# Substitutions in a nanobody against a YCII-related domain-containing protein

Target, a YCII-related domain-containing protein: MRDAKTVALVLRGHAWRDELTMREQAEIGGHLGLMVRLSREGVIEAAGPFSLPDERLEGDALGFILFADADLETATQALEDDPARAAGTVAYKVLPWYR

Starting nanobody (VHH), numbered sequentially along the chain: QVQLVESGGGLVQAGGSLRLSCAVSGRIDSSYRIGWFRQAPGKEREFVAGILLLYDFGYVADSAKGRFTISRDNAKNSVYLQMDSLKPEDTALYYCAAGRFQGFVGPETPSRFDYWGQGTQVTVSS

Modelled complex:
């Protein structure tokens, strides 16, 4: 079996408002705050959006997170504090990524 | 090329407020992060606050939470650090810095910033 990294797709949640840009969605500031904290703590190796903040999202995926060393369970726990997840603005799909 | 000029430093009593300004000149686009660092004598430069231009999103270090706010004036191409409830331990030389934001890839260390101002002194007396 090849080595795997843990990744997460950041997806539109049930409360996502299609008429609004990414910047305008509820609790996006809280999501960015979590990304800052996890990056500073070394929990995530990289994260970034698939679209610019002033664009409307036409698909389901907003962005991608690469975890440094977390397994799937630990990564899922790290994302549970996301205010945007709690508000239903975003959802996460945590996956293994084989290189 | 990017140039940064800080202003607004000075002497203030503990509990007081100051507003620092960072005038940004040259070509800077939404790919940049603007940050404030400070350096007390005998200490390393430490991150104080940053603003991600791509998201228009400001954030502060834990030591500054609830006391400092970072903001931007797009029309004047300037970044401000509002410092409230100042303490003697906030005494330092404050620097404005700019670097390309390459995603959430680790802590805000000085090495992630390519352009630096000359600094403005903040002195908080008891």
């Amino acid at each position: 079996m090849r080595d795997a990294k843990t990744v997460a797709l950041v997806l539109r949640g049930h409360a996502w408002r299609d008429e609004l840009t990414m910047r305008e969605q509820a609790e996006i500031g809280g999501h960015l705050g979590l990304m800052v904290r996890l990056s500073r703590e070394g929990v995530i190796e990289a994260a970034g959006p698939f679209s610019l903040p002033d664009e409307r999202l036409e698909g389901d995926a907003l962005g991608f997170i690469l975890f440094a060393d977390a397994d799937l369970e630990t990564a899922t726990q790290a994302l549970e504090d996301d205010p945007a997840r709690a508000a239903g603005t975003v959802a996460y799909k945590v996956l293994p990524w084989y290189r | 090329q990017v140039q940064l000029v800080e202003s607004g430093g000075g002497l203030v009593q503990a509990g007081g407020s100051l507003r620092l300004s960072c005038a940004v000149s040259g070509r800077i686009d939404s790919s940049y992060r603007i940050g404030w660092f400070r350096q007390a004598p005998g200490k390393e430069r430490e991150f104080v606050a940053g603003i991600l231009l791509l998201y228009d999103f400001g954030y502060v270090a834990d030591s500054a939470k609830g006391r400092f706010t970072i903001s931007r004036d797009n029309a004047k191409n300037s970044v401000y650090l509002q410092m409230d409830s100042l303490k003697p331990e906030d005494t330092a030389l404050y620097y404005c810095a700019a670097g390309r934001f390459q995603g959430f890839v680790g802590p805000e260390t000085p090495s992630r910033f390519d352009y630096w101002g000359q600094g403005t002194q903040v002195t908080v007396s008891s």

All structures and effects were computed predictions, and none was measured in a laboratory.

## Hydrophobic residues of CDR2 and CDR3

The first design changed binder phenylalanine 57 to asparagine and phenylalanine 104 to leucine. Benchmarked against the starting nanobody, it ranked lower for predicted binding. Phe57 in CDR2 had rested on the target helix at Gly29, Leu32 and Gly33, and Phe104 in CDR3 on target Leu32, Met35, Val36 and Ala47. No reliable pose emerged, possibly because smaller side chains covered this nonpolar surface poorly.

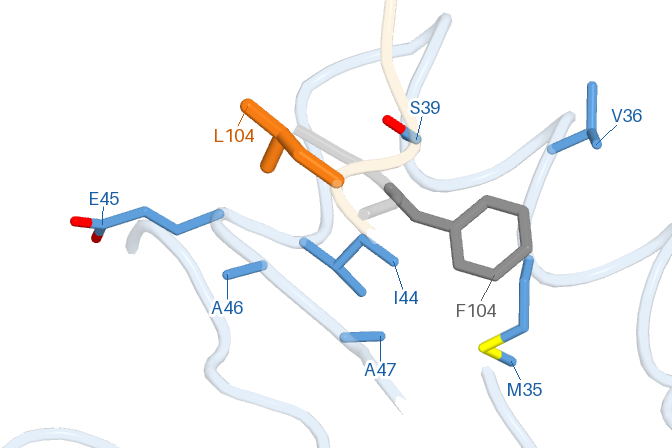
Phenylalanine 104 to leucine, overlaid on the earlier pose, with the old side chain gray, the new one orange and target residues, including Met35, Val36 and Ala47, blue. Throughout, dashed lines are the polar contacts of just the one model drawn; a bond that most other predictions lack is treated as absent in the text.

As far as predicted binding went, changing leucine 54 to methionine and tyrosine 55 to asparagine was detrimental. Both CDR2 residues had contacted target Pro53, and Tyr55 also reached target Leu32. The variant could not be placed confidently, leaving the lost ring a plausible but unisolated cause.

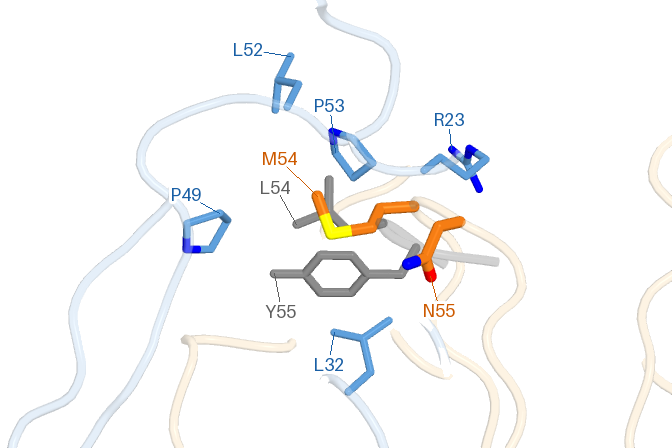
Tyrosine 55 to asparagine and leucine 54 to methionine, overlaid on the earlier pose near target Leu32 and Pro53.

The substitutions leucine 54 to threonine and phenylalanine 104 to tyrosine compromised modelled affinity. Each introduced a hydroxyl where the original side chain had met nonpolar target residues, Pro53 for Leu54 and the patch around Met35 for Phe104. Burying these groups may have been costly, although no dependable pose was available to show it.

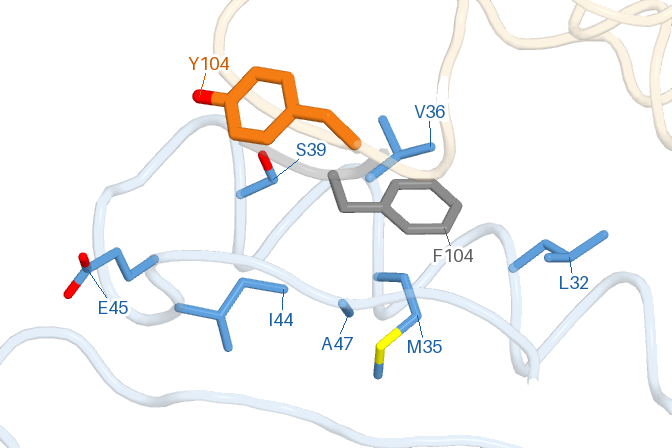
Phenylalanine 104 to tyrosine, overlaid on the earlier pose near target Leu32, Met35 and Val36.

Changing leucine 54 to valine and phenylalanine 57 to methionine was expected to weaken binding. The pair shortened the side chain facing target Pro53 and removed the flat ring lying over target Gly29 and Gly33. The new contacts were uncertain, but hydrophobicity alone appeared insufficient. The starting nanobody remained the incumbent.

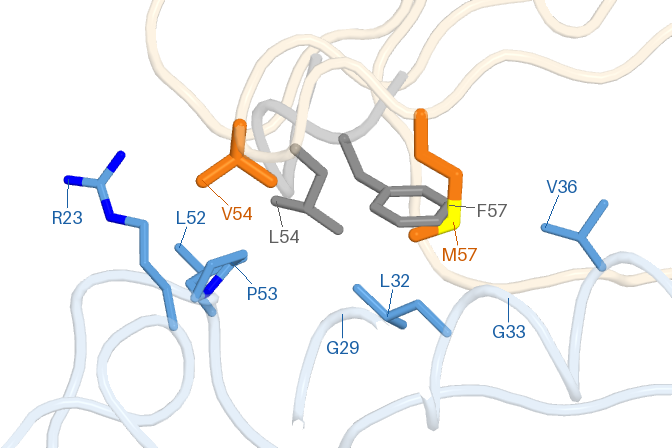
Phenylalanine 57 to methionine and leucine 54 to valine, with target Gly29, Gly33 and Pro53.

Tyrosine 55 to tryptophan was favorable for predicted binding. Whereas tyrosine had contacted only target Leu32 and Pro53, tryptophan also reached Met22, Ile28 and Pro49 and made a backbone hydrogen bond to Arg23. The larger indole probably filled this hydrophobic site between helices and strand more completely. This design became the incumbent.

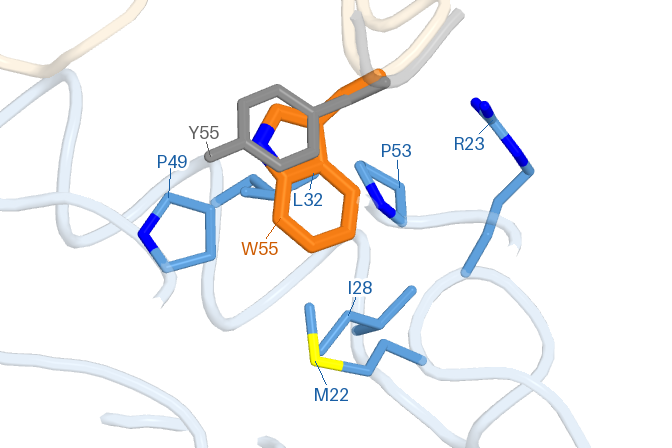
Tyrosine 55 to tryptophan, among target Met22, Arg23, Ile28, Leu32, Pro49 and Pro53.

## The helix contacts and surrounding loops

With glycine 106 changed to alanine, computed binding strength seemed lower than for the incumbent. Gly106 in CDR3 had formed a backbone hydrogen bond to target Ser39, which alanine only grazed. The added methyl may have disfavored the loop geometry needed for that bond.

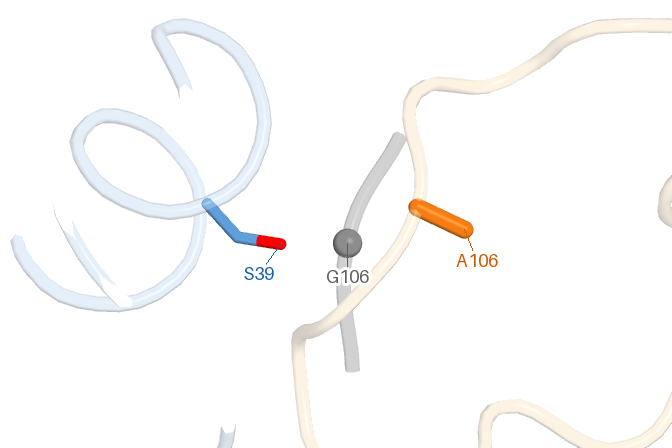
Glycine 106 to alanine, beside target Ser39.

Compared with the incumbent, a design changing arginine 33 to glutamine in CDR1 and threonine 109 to glutamine in CDR3 ranked about equally for predicted binding. Neither position held a steady target contact before or after. Elsewhere, gains and losses may have balanced: binder Val60 and Asp62 engaged target Arg40, while binder Phe47 left it and Gly106 lost its hydrogen bond. The pair was not retained.

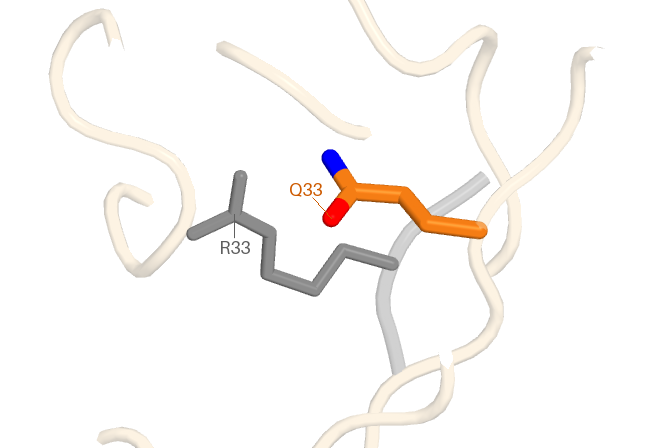
Arginine 33 to glutamine, with no target residue near enough to draw.

For predicted binding, changing phenylalanine 57 to arginine and glycine 106 to arginine was strongly detrimental. Both original residues had lain against the target helix, near Leu32 and Ser39 respectively. Long, charged side chains probably fitted these close contacts poorly, but the design gave no trustworthy pose.

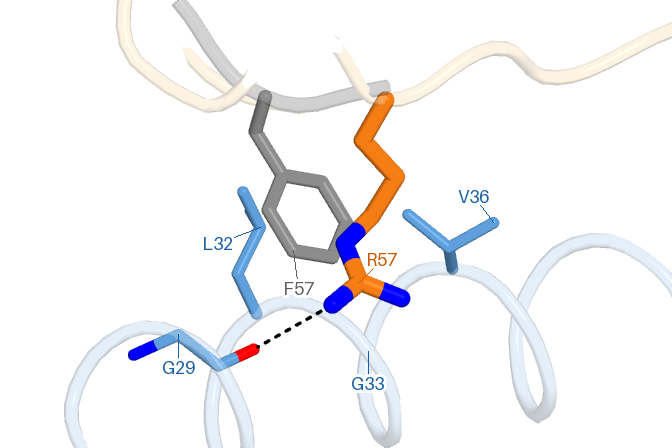
Phenylalanine 57 to arginine, with target Gly29, Leu32, Gly33 and Val36.

## CDR2 and the edge of CDR3

The leucine 54 to histidine substitution left modelled affinity about unchanged. Histidine kept the contacts with target Arg23 and Pro53, added packing against target Leu52 and Asp54, and hydrogen-bonded to the latter. Meanwhile, binder Asp62 replaced Glu108 in a salt bridge to target Arg40. The extra contacts brought no evident benefit, and leucine stayed.

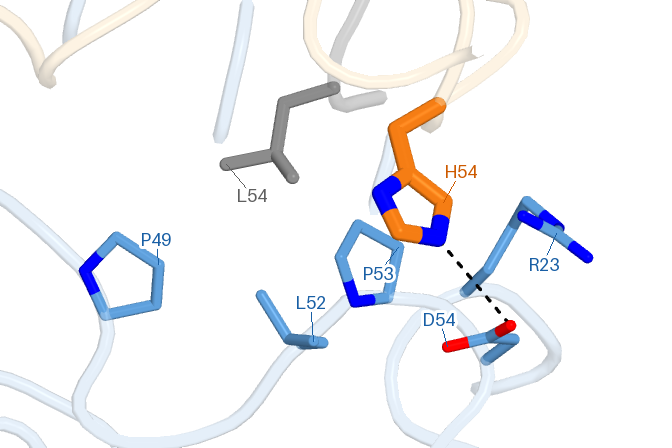
Leucine 54 to histidine, with target Arg23, Leu52, Pro53 and Asp54.

Changing tryptophan 55 to tyrosine and proline 107 to glutamine was expected to weaken binding. Tyrosine retained only target Met22 and Leu32, and Gln107 lost proline's marginal contact with target Ser39 and Arg40. Given the earlier single substitution at position 55, the smaller ring likely contributed.

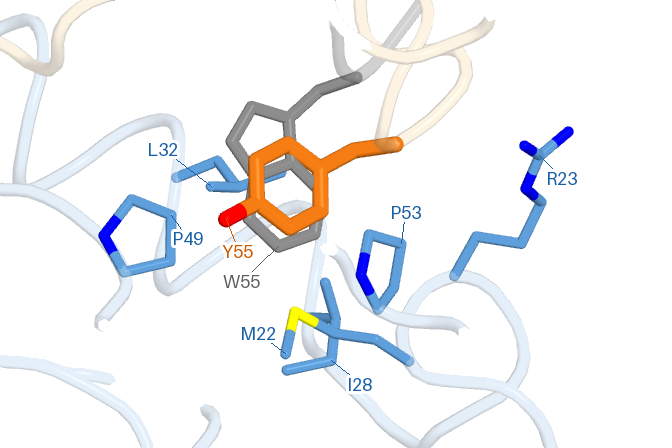
Tryptophan 55 to tyrosine, with target Met22, Leu32, Pro49 and Pro53.

Together, aspartate 56 to isoleucine and phenylalanine 57 to tyrosine were roughly neutral for predicted binding. Ile56 leaned on target Arg23, which aspartate had scarcely reached. Tyr57 stayed against target Gly29 and Leu32 and hydrogen-bonded to the Gly33 backbone, suggesting that a hydroxyl was tolerated on this ring. Neither substitution was kept.

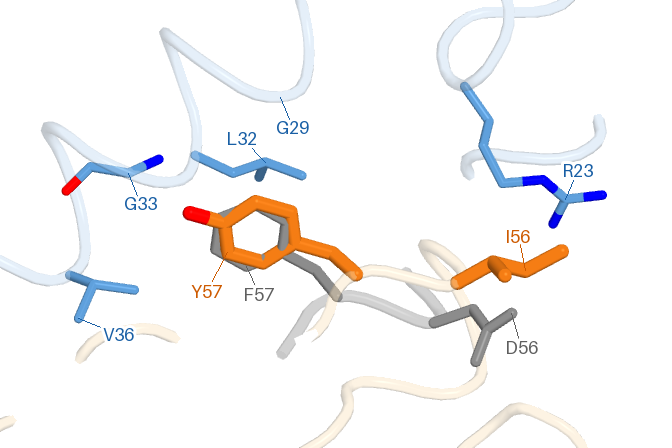
Phenylalanine 57 to tyrosine and aspartate 56 to isoleucine, with target Arg23, Gly29, Leu32 and Gly33.

With phenylalanine 101 changed to tryptophan and proline 107 to alanine, computed binding strength seemed higher than for the incumbent. Neither new CDR3 residue contacted the target steadily. Target Arg40, however, gained a backbone hydrogen bond with binder Val60 and a salt bridge with Asp62, while losing binder Phe47. Similar shifts had accompanied a neutral design, so the contacts did not explain the gain. Both substitutions were carried forward.

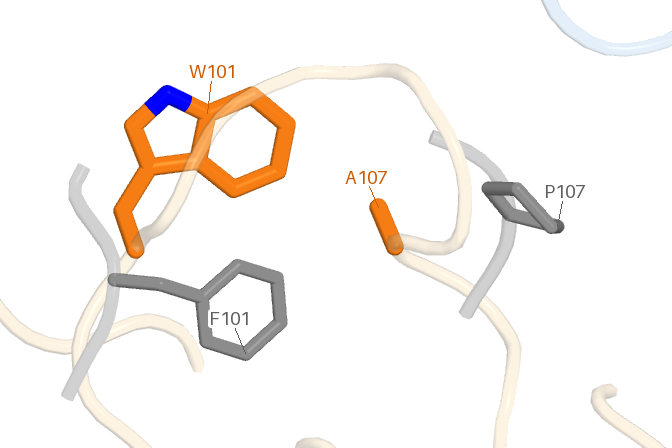
Proline 107 to alanine and phenylalanine 101 to tryptophan, with the old binder overlaid on the new pose and no target residue within drawing range.

Benchmarked against this new incumbent, the tryptophan 55 to leucine variant ranked far lower for predicted binding. Tryptophan had spanned target Met22, Arg23, Ile28, Leu32, Pro49 and Pro53, and without it the binder had no reliable placement. Leucine, although hydrophobic, was probably too small to bridge the site.

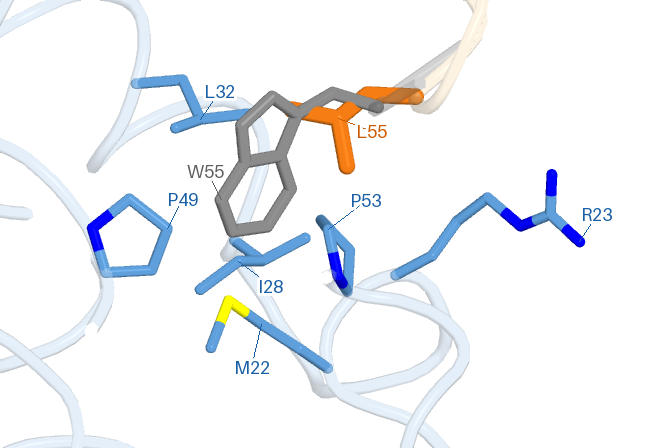
Tryptophan 55 to leucine, with target Met22, Ile28, Leu32 and Pro49.

In terms of predicted binding, changing leucine 54 to proline and valine 105 to alanine was detrimental. Pro54 preserved the contacts with target Arg23 and Pro53. Ala105 kept a backbone hydrogen bond to target Ser39 but no longer reached Glu45 on the target strand. That lost packing, or proline's constraint on CDR2, could have been responsible.

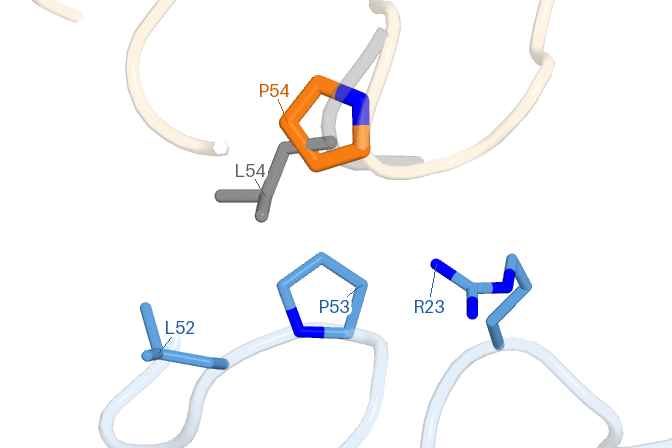
Leucine 54 to proline, with target Arg23, Leu52 and Pro53.

## CDR1 and CDR2

The binder substitutions isoleucine 28 to valine and arginine 33 to glutamine boosted modelled affinity. Neither CDR1 position had a persistent target contact before or after, and the only interface change, a lost backbone hydrogen bond between binder Phe104 and target Ser39, did not account for the result. An indirect effect on loop shape was possible. The pair joined the incumbent.

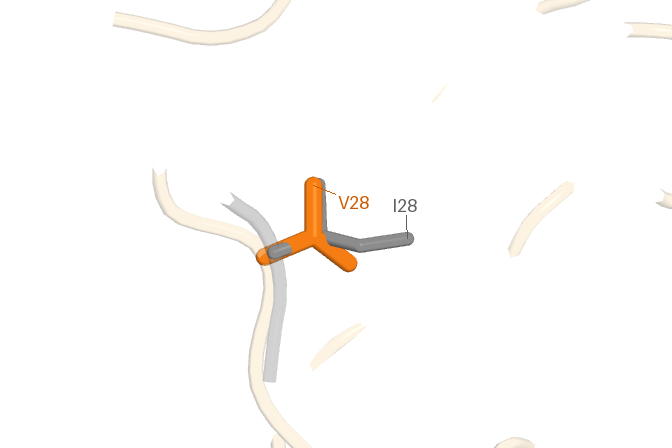
Binder isoleucine 28 to valine, with no target residue close enough to show.

Changing leucine 54 to glutamine and tryptophan 55 to threonine was highly unfavorable for predicted binding. Gln54 still met target Pro53 but lost the backbone hydrogen bond to Arg23. Thr55 kept target Met22 and Leu32 while losing Arg23, Pro49 and Pro53. New contacts, including a salt bridge from binder Asp56 to target Arg23, apparently could not compensate.

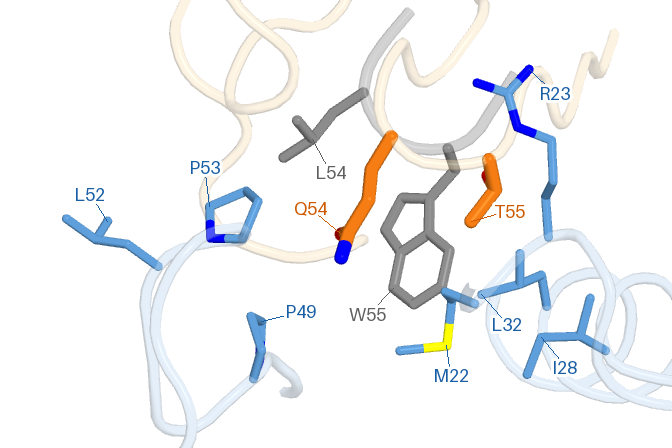
Tryptophan 55 to threonine and leucine 54 to glutamine, with target Met22, Arg23, Leu32 and Pro53.

## The complete interface

The best design combined tyrosine 55 to tryptophan, phenylalanine 101 to tryptophan, proline 107 to alanine, isoleucine 28 to valine and arginine 33 to glutamine. It ranked far above the start for predicted binding, with a confidently modelled interface.

Final sequence: QVQLVESGGGLVQAGGSLRLSCAVSGRVDSSYQIGWFRQAPGKEREFVAGILLLWDFGYVADSAKGRFTISRDNAKNSVYLQMDSLKPEDTALYYCAAGRWQGFVGAETPSRFDYWGQGTQVTVSS

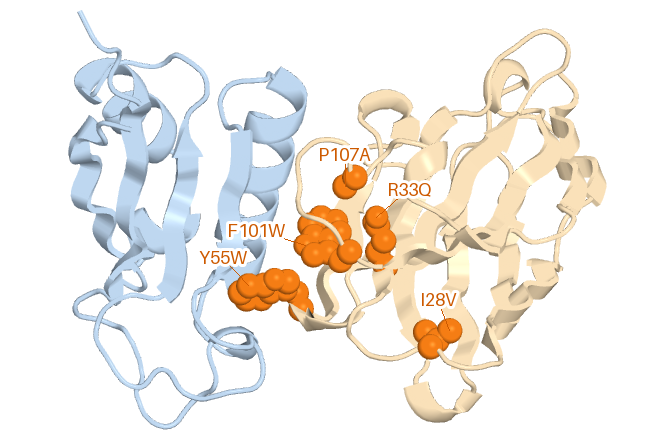
The whole final complex, with the target pale blue, the binder pale orange and side chains that differ from the start as orange spheres.

The predictions favored aromatic binder residues on the target's nonpolar surface. The clearest case was position 55, where tryptophan spanned target Met22, Leu32, Pro49 and Pro53 and outperformed both tyrosine and leucine. Paired substitutions suggested, less directly, keeping phenylalanine or tyrosine at 57 against the target helix, Phe104 against target Met35, Val36 and Ala47, and Val105 against target Glu45. Position 54 accepted leucine or histidine, and position 106 preferred glycine to alanine.

Binder Tyr59 covered target Val36, while the Val60 backbone and acidic Asp62 and Glu108 engaged target Arg40, although these positions were never varied. The two retained pairs of loop substitutions also helped without steady contacts of their own. Overall, the predictions argued against smaller side chains at 55, loss of the rings at 57 and 104, and added bulk at 106.